Side-chain replacements in a nanobody against a bacteriophage protein

The starting design is a 116-residue nanobody (VHH), modelled against the strands, loops and helical surface of a bacteriophage protein from Pseudomonadota.

Target, possibly one domain of the protein: MKNVMVFFNRQQVVVVRVEDGTTTILREYPNGEETHLKIRYAGVHSLTGDHIEFCVAADREITSNEIVEAANKLLK

Starting design: QLQLVESGGGLVQAGGSMRLSCAASGTFSILWMGWHRQAPGKQRELVAKILNGGTEYDDSVKGRFTISRDNTKNTVYLQMNSLKVEDTAVYYCAALGFNGKLETYWGQGTQVTVSS

The two are predicted to dock like this:
Amino acid sequence: MKNVMVFFNRQQVVVVRVEDGTTTILREYPNGEETHLKIRYAGVHSLTGDHIEFCVAADREITSNEIVEAANKLLK
Amino acid sequence: QLQLVESGGGLVQAGGSMRLSCAASGTFSILWMGWHRQAPGKQRELVAKILNGGTEYDDSVKGRFTISRDNTKNTVYLQMNSLKVEDTAVYYCAALGFNGKLETYWGQGTQVTVSS
């Protein structure tokens, strides 16, 4: 199982727990249109000089600060 | 596990300055470090944090408090200027650590008392 941070339709970010082999997350816009968000690894650099990767799925570009903020609020 | 040790608290007169220090030890990746505070009868609130790419401050301390980091030591500082009685609280160092899993670590807290 892995936690995926989902950034969709400019809504509050949520975490979806999926099996490790899962590659997409299905989402539906308010107008009924469906999309398959690709699960990807997004990296951030730590204060200690490490590269840390998080699972994200998004319908837009996501900054490193957004990823860390979401991880801090949702994955702990 | 990650240990956080705060120092620098105490009694200070309103309008004065004080610097808090927080040293982190352990074999962890640290995503951010920072300070929270808890005044009597209130919830613990974020004061300042530092992460790769910038700093974040609560609106009530902007322009008065500065967080900084010593890159050669896993140590952060909170410089507090123009202190007010309402800044009186227990200040907690906090860090978001990663060792395969994200966890927030807390120091034991240091009392800051601002007298008029």
């Amino acid at each position: 199982m892995k936690n995926v941070m989902v950034f969709f339709n400019r809504q509050q970010v949520v975490v979806v727990r999926v099996e490790d082999g899962t590659t997409t997350i299905l989402r539906e816009y308010p107008n009924g249109e469906e999309t398959h968000l690709k699960i990807r690894y997004a990296g951030v650099h730590s204060l200690t000089g490490d590269h840390i990767e998080f699972c994200v799925a998004a319908d837009r570009e996501i900054t490193s600060n957004e990823i860390v903020e979401a991880a801090n609020k949702l994955l702990k | 596990q990650l240990q956080l040790v705060e120092s620098g608290g105490g009694l200070v007169q309103a309008g004065g300055s004080m610097r808090l220090s927080c040293a982190a030890s352990g074999t962890f990746s640290i995503l951010w470090m920072g300070w929270h505070r808890q005044a009597p009868g209130k919830q613990r609130e974020l004061v300042a944090k530092i992460l790769n790419g910038g700093t974040e401050y609560d609106d009530s301390v902007k322009g008065r408090f500065t967080i900084s980091r010593d890159n050669t030591k896993n140590t952060v500082y909170l410089q507090m200027n123009s202190l007010k009685v309402e800044d009186t609280a227990v200040y907690y160092c906090a860090a978001l650590g990663f060792n395969g899993k994200l966890e927030t670590y807390w120091g034991q807290g240091t009392q800051v008392t601002v007298s008029s």

Every structure and outcome here is predicted, and nothing rests on a binding measurement. Numbering is sequential along each chain and follows no antibody scheme.

In the binder's CDR1, S29 hydrogen-bonds to target D50, the I30 backbone bonds to the target loop at L47 and T48, and L31 rests on target strand residues S46 and I52. Binder M33 and framework R69 also meet target L47. In CDR2, N52 bonds to the backbone of target H45, and K49 forms a salt bridge with target E69, which also lies near the like-charged binder E56. In CDR3, L96 touches target N72, F98 covers target I52, and L102 lies against target F54 and A71.

Trial 1. Once N52->L/G53->L/K101->A is made, the binder is predicted to grip the target more loosely than the starting design does. The variant has no reliable pose. Leucine cannot supply a side-chain hydrogen bond to target H45 as binder N52 can, while binder G53 and K101 have no steady contacts to lose. That bond is a possible cause, but the replacements are not separated.

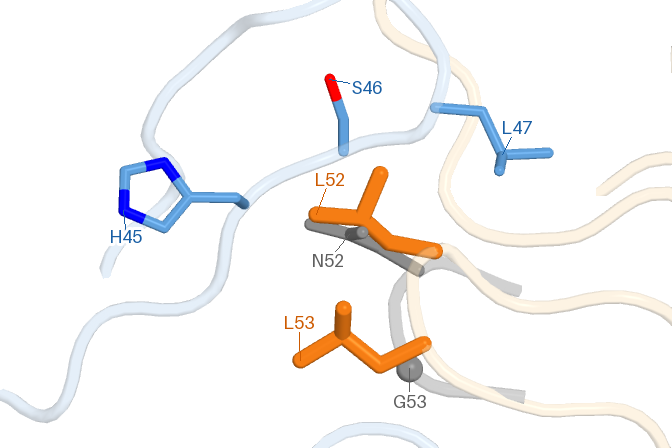
N52->L/G53->L laid onto the earlier pose near target H45, S46 and L47, with old side chains gray, new ones orange and target residues blue. Only one of the repeated predictions is pictured each time, with dashes for its possible hydrogen bonds; the text counts only contacts that most of the models share.

Trial 2. The model suggests that L31->W/L102->Y/E103->Q leaves affinity about where it was. Binder W31 spreads beyond leucine's footprint to target V44, F54, V68, A71 and L75. Binder Y102 trades target F54 and A71 for L75, and position 103 still has no steady partner. Contacts appear elsewhere, but the binder's K49 salt bridge and its L96 and F98 packing disappear, so gains and losses may cancel. The starting design remains the current lead.

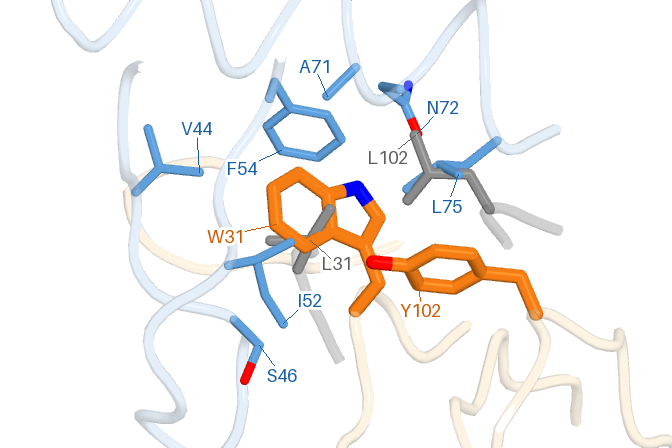
L31->W/L102->Y among target V44, S46, I52, F54, A71 and L75.

Trial 3. Following I30->N, the complex is predicted to be less stable. Binder I30 leans on target T48 and bonds to that loop through its backbone, whereas the variant cannot be placed with confidence. Asparagine has the same backbone groups, so the branched, nonpolar side chain probably helps hold them in position.

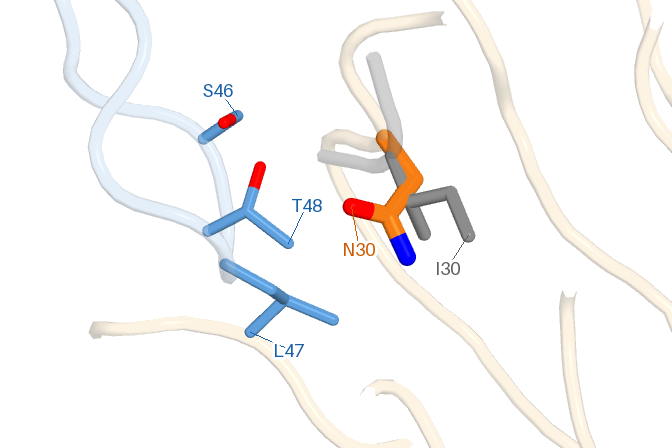
I30->N beside target S46, L47 and T48.

Trial 4. With K49->V/N52->L/F98->M, the binder is expected to hold the target more loosely than the current lead does. No dependable pose emerges. Valine cannot form the salt bridge to target E69, leucine offers target H45 no polar side chain, and methionine removes the ring over target I52. Any of these could contribute.

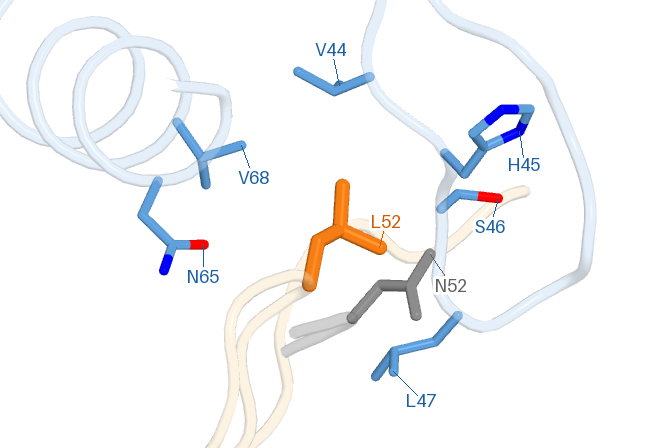
N52->L laid onto the earlier pose near target H45, S46, L47 and N65.

Trial 5. The model suggests that F28->S leaves affinity higher than before. Both side chains only graze target T48, so direct contact does not explain the gain. Nearby, binder I30 adds packing against target L47, which may reflect a small settling of CDR1. This variant becomes the current lead.

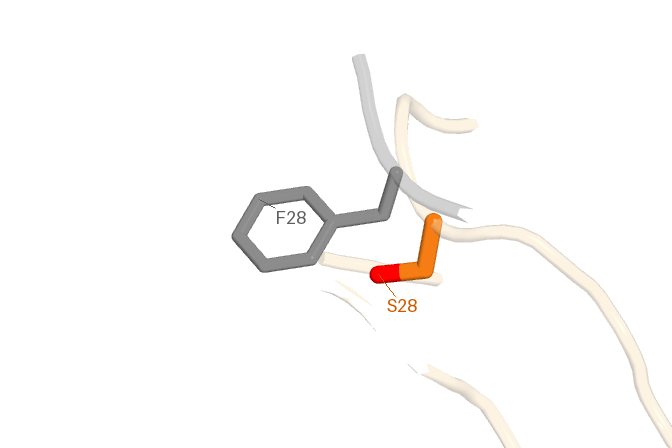
F28->S, with no target residue close enough to draw.

Trial 6. Following S29->H, the modelled complex is far less stable. Binder S29 sits against target D50 and hydrogen-bonds to it, while the histidine variant finds no clear pose. A small hydroxyl suits a close approach to a carboxylate, and an imidazole ring may be too bulky to reproduce it.

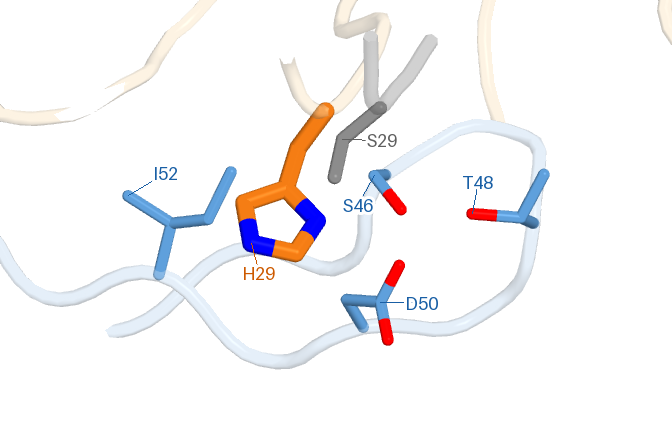
S29->H near target S46, T48, D50 and I52.

Trial 7. Once T104->H is made, the predicted grip is about as tight as that of the current lead. Binder T104 only brushes target N72 and K76, whereas histidine hydrogen-bonds to N72 and rests on target L75. Binder W32 and L51 also gain contacts on the target helix. These additions bring no evident benefit, for reasons the contacts do not reveal, and T104 stays.

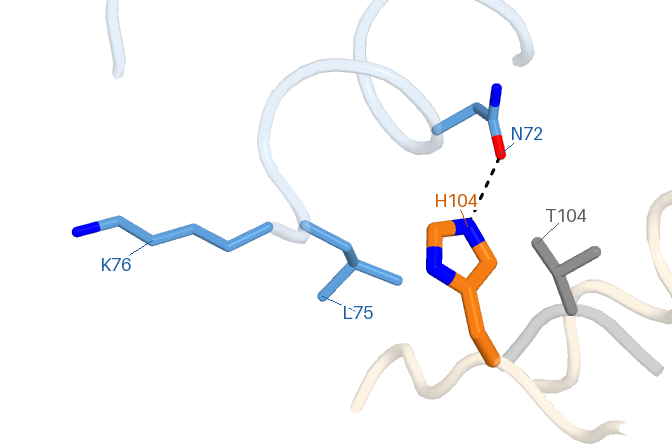
T104->H beside target N72, L75 and K76.

Trial 8. The model suggests that L51->K/N52->I/L102->A raises affinity. Binder K51 keeps leucine's contact with target N65. Binder I52 gives up asparagine's bond to target H45 and bonds through its backbone to N65. Binder A102 exchanges packing on target A71 for a backbone-to-backbone bond with target L75, perhaps because a smaller side chain lets CDR3 approach. Binder F98 gains target F54 and binder K101 gains target K76, while the K49 salt bridge and some CDR1 packing are lost. No single replacement can take the credit, and all three enter the current lead.

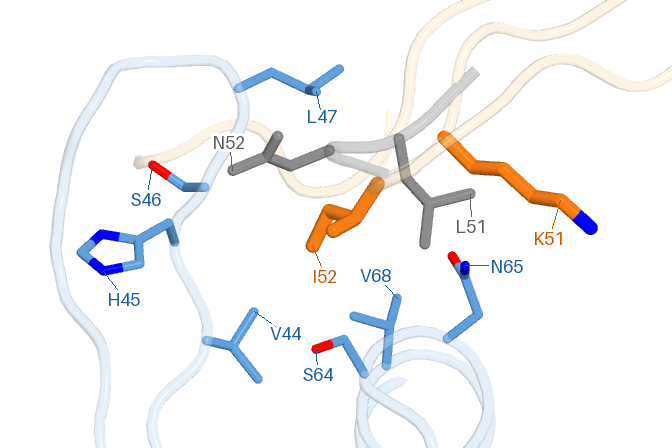
L51->K/N52->I near target V44, H45, L47, S64, N65 and V68.

Trial 9. Following L31->F/L96->A/A102->W, the complex is predicted to be far less stable. The pose shifts, and binder F31 lies on target F54, A71, N72 and L75 instead of leucine's S46 and V68. Binder A96 loses the packing on target N72. Binder W102 covers target I52, F54 and L75 but lacks the backbone bond to L75, and CDR2 loses contacts with target N65. The new rings may compete for one patch and displace the binder.

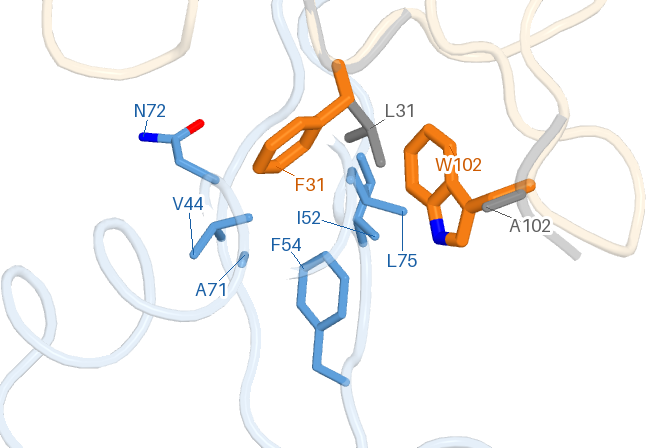
L31->F/A102->W near target I52, F54, A71, N72 and L75, with the old binder laid onto the new pose.

Trial 10. Once L31->A is made, the binder is expected to grip far more loosely than the current lead does. Binder L31 spans target S46 on a strand and V68 on the helix, and the alanine variant has no settled pose. A methyl group is probably too short to fill that space.

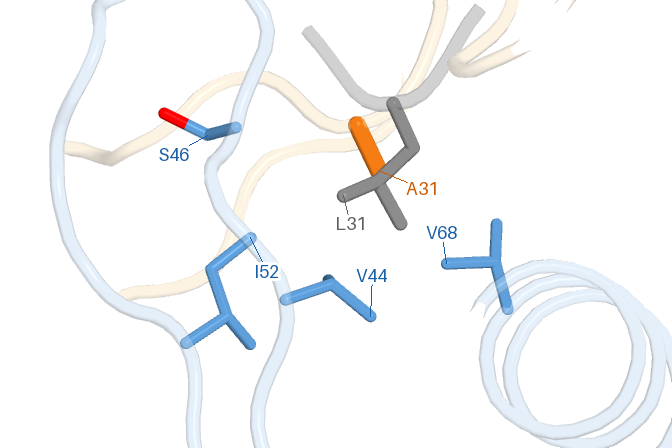
L31->A among target V44, S46, I52 and V68.

Trial 11. The model suggests that F98->L leaves affinity much lower than before. Binder L98 still touches target I52 but no longer reaches target F54. Binder L31 moves off target S46 and V68 onto target I52. The binder's own I52 gains strand contacts but loses its bond to target N65. The aromatic ring therefore seems both to cover a hydrophobic patch and to keep the other loops aligned.

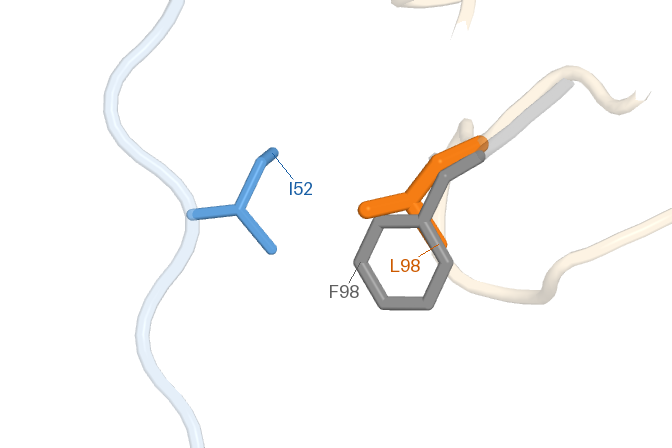
F98->L beside target I52, with the old binder laid onto the new pose.

Trial 12. Following L31->Q, the computed complex is far less stable, with no trustworthy pose. Glutamine is long enough to stand in for leucine between target S46 and V68, but it brings an amide into largely nonpolar surroundings. Length alone appears insufficient here.

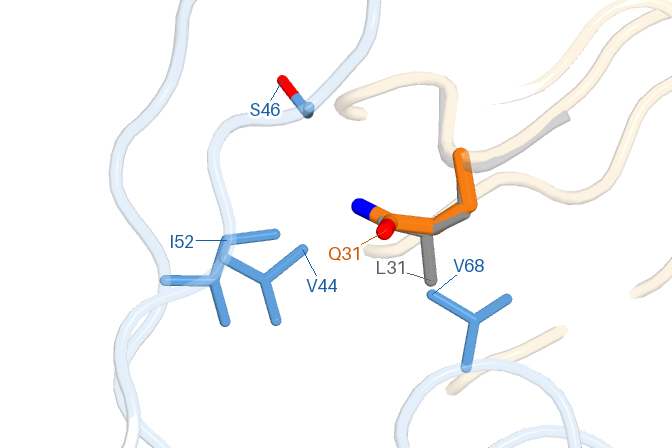
L31->Q laid onto the earlier pose among target V44, S46, I52 and V68.

Trial 13. With S29->F/L31->D/F98->L, the predicted grip is far looser than that of the current lead. The pose is uncertain, but the binder loses its hydroxyl for target D50 and carries a charge where leucine meets target V68. F98->L is already damaging alone, so the share of the other two is unknown.

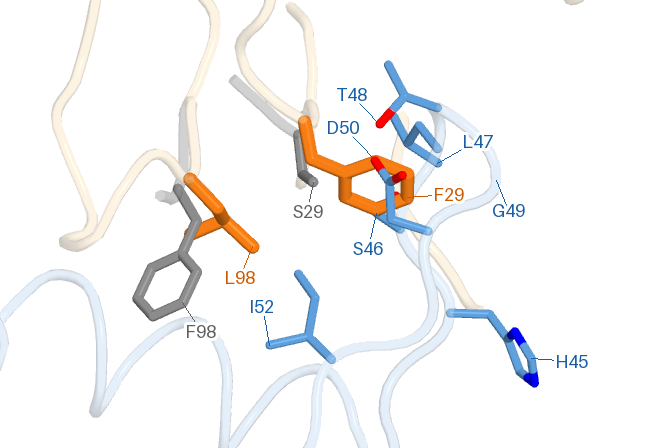
S29->F/F98->L laid onto the earlier pose near target S46, T48, D50 and I52.

Trial 14. The model suggests that L31->H sharply lowers affinity. No convincing arrangement replaces leucine's packing on target S46 and V68. The larger tryptophan is tolerated in trial 2, although in a different sequence context, so histidine's polarity is a likelier problem than its bulk.

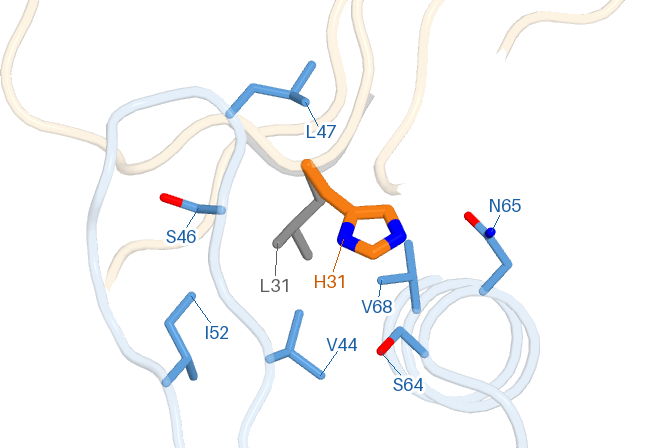
L31->H laid onto the earlier pose near target V44, S46, I52 and V68.

Trial 15. Following G53->L, the complex is predicted to be more stable. Binder G53 has no steady contact, whereas leucine lies against target helix residues S64 and N65 and bonds to N65 through its backbone. Neighbouring binder I52 gains packing on target V44, S46 and L47. Leucine plausibly adds contact surface and steadies CDR2. The same replacement belongs to the losing set in trial 1, so its companions evidently matter. It joins the current lead.

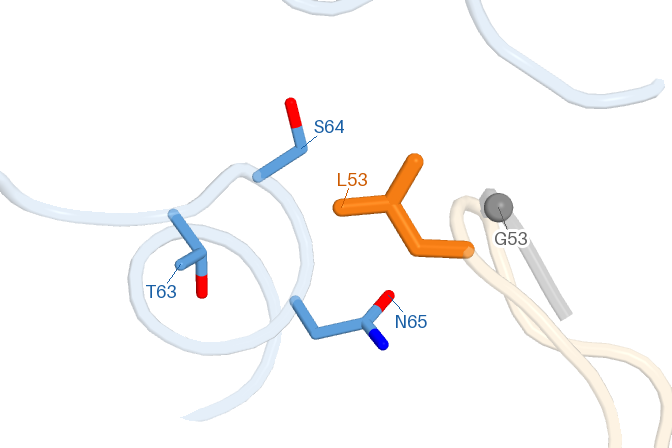
G53->L beside target T63, S64 and N65.

Trial 16. Once S28->L is made, the binder is expected to grip about as tightly as the current lead does. Leucine, like serine, only skims target T48. This suggests that the gain in trial 5 owes more to removing phenylalanine than to any need for serine. Binder S28 stays.

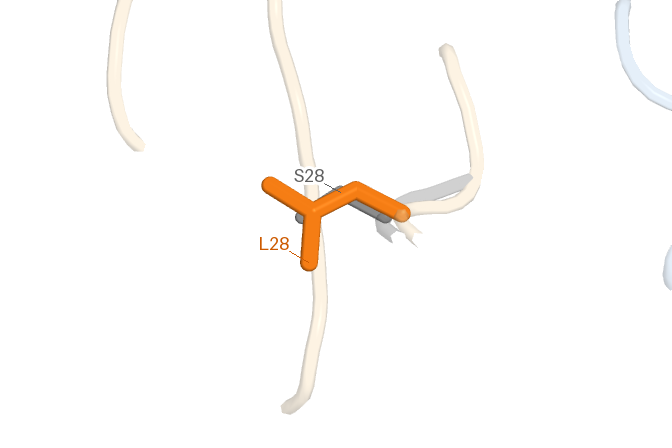
S28->L, with no target residue near enough to show.

Trial 17. The model suggests that S29->K/L31->V/K51->N leaves affinity far lower than before. The pose shifts. Binder K29 touches target D50 and I52 but hydrogen-bonds to the backbone of target H51 instead of D50, despite the complementary charge. The shorter binder V31 loses target V68 and makes only glancing contacts, while binder N51 moves from target N65 to V68. Binder I30 also lets go of target T48. Disturbed CDR1 anchoring is a plausible cause, though no replacement is isolated.

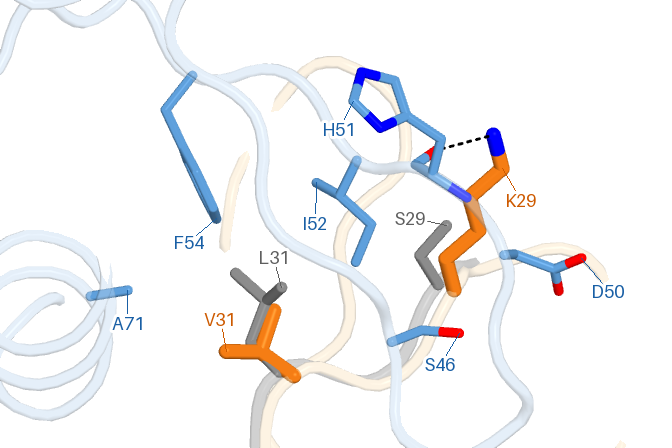
S29->K/L31->V near target D50, H51, I52, F54 and A71, with the old binder laid onto the new pose.

Trial 18. Following L53->Q, the modelled complex is about equally stable. Glutamine keeps leucine's packing and backbone bond, and adds hydrogen bonds to the backbone of target S64 and N65. Those bonds may only repay the cost of stripping water from the amide. Binder L53 stays.

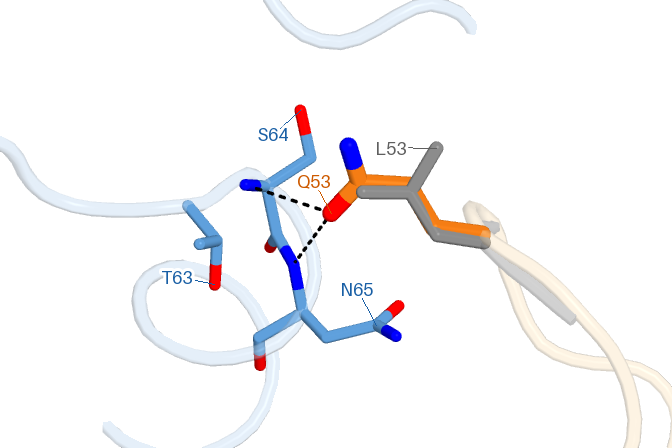
L53->Q beside target T63, S64 and N65.

Trial 19. Once I30->Q is made, the binder is predicted to grip far more loosely than the current lead does. Binder I30 both packs against and bonds to target L47 and T48, while the variant has no well-defined pose. As with asparagine, a polar amide seems a poor substitute on this loop.

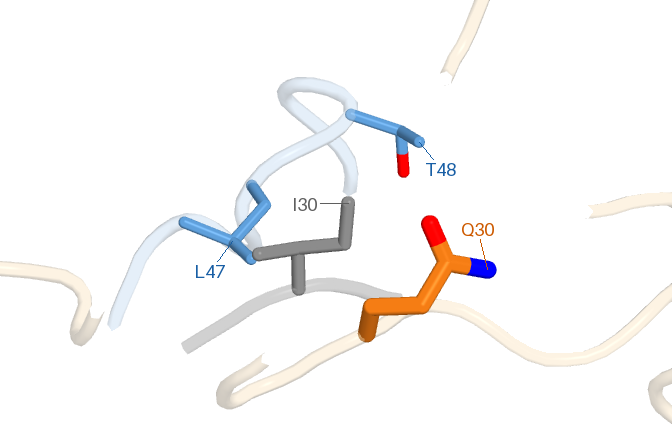
I30->Q beside target L47 and T48.

The best design is the one from trial 15, carrying F28->S/L51->K/N52->I/G53->L/L102->A. Its predicted binding is far better than that of the starting design, and its interface is modelled with confidence.

Final design: QLQLVESGGGLVQAGGSMRLSCAASGTSSILWMGWHRQAPGKQRELVAKIKILGTEYDDSVKGRFTISRDNTKNTVYLQMNSLKVEDTAVYYCAALGFNGKAETYWGQGTQVTVSS

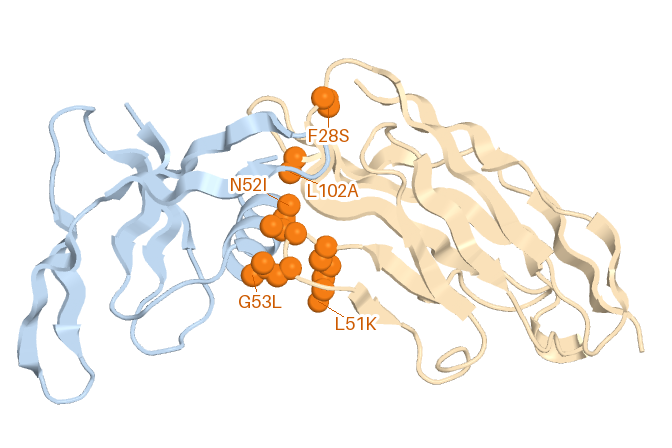
The whole final complex, with the target pale blue, the binder pale orange and side chains that differ from the start as orange spheres.

Against this target, the predictions favor a CDR1 with a small hydrogen-bonding S29 at target D50, a nonpolar I30 along target L47 and T48, and a sizeable hydrophobic residue such as L31 against target V68. Binder I50 and R69 add support at target L47. In CDR2 they favor a side chain at position 53, either leucine or glutamine, that reaches target S64 and N65. In CDR3 they favor aromatic F98 over target I52, F54 and L75, with binder L96 resting on target N72. Binder K51, I52 and A102 are supported as a set, which brings backbone bonds to target N65 and L75 and does without the salt bridge to target E69.

The predictions argue against phenylalanine at binder position 28, bulk at 29, polar amides at 30, small or polar residues at 31, and leucine at 98. They also caution against judging a replacement by added contacts alone, since H104 and Q53 both form new hydrogen bonds and leave the modelled affinity about unchanged.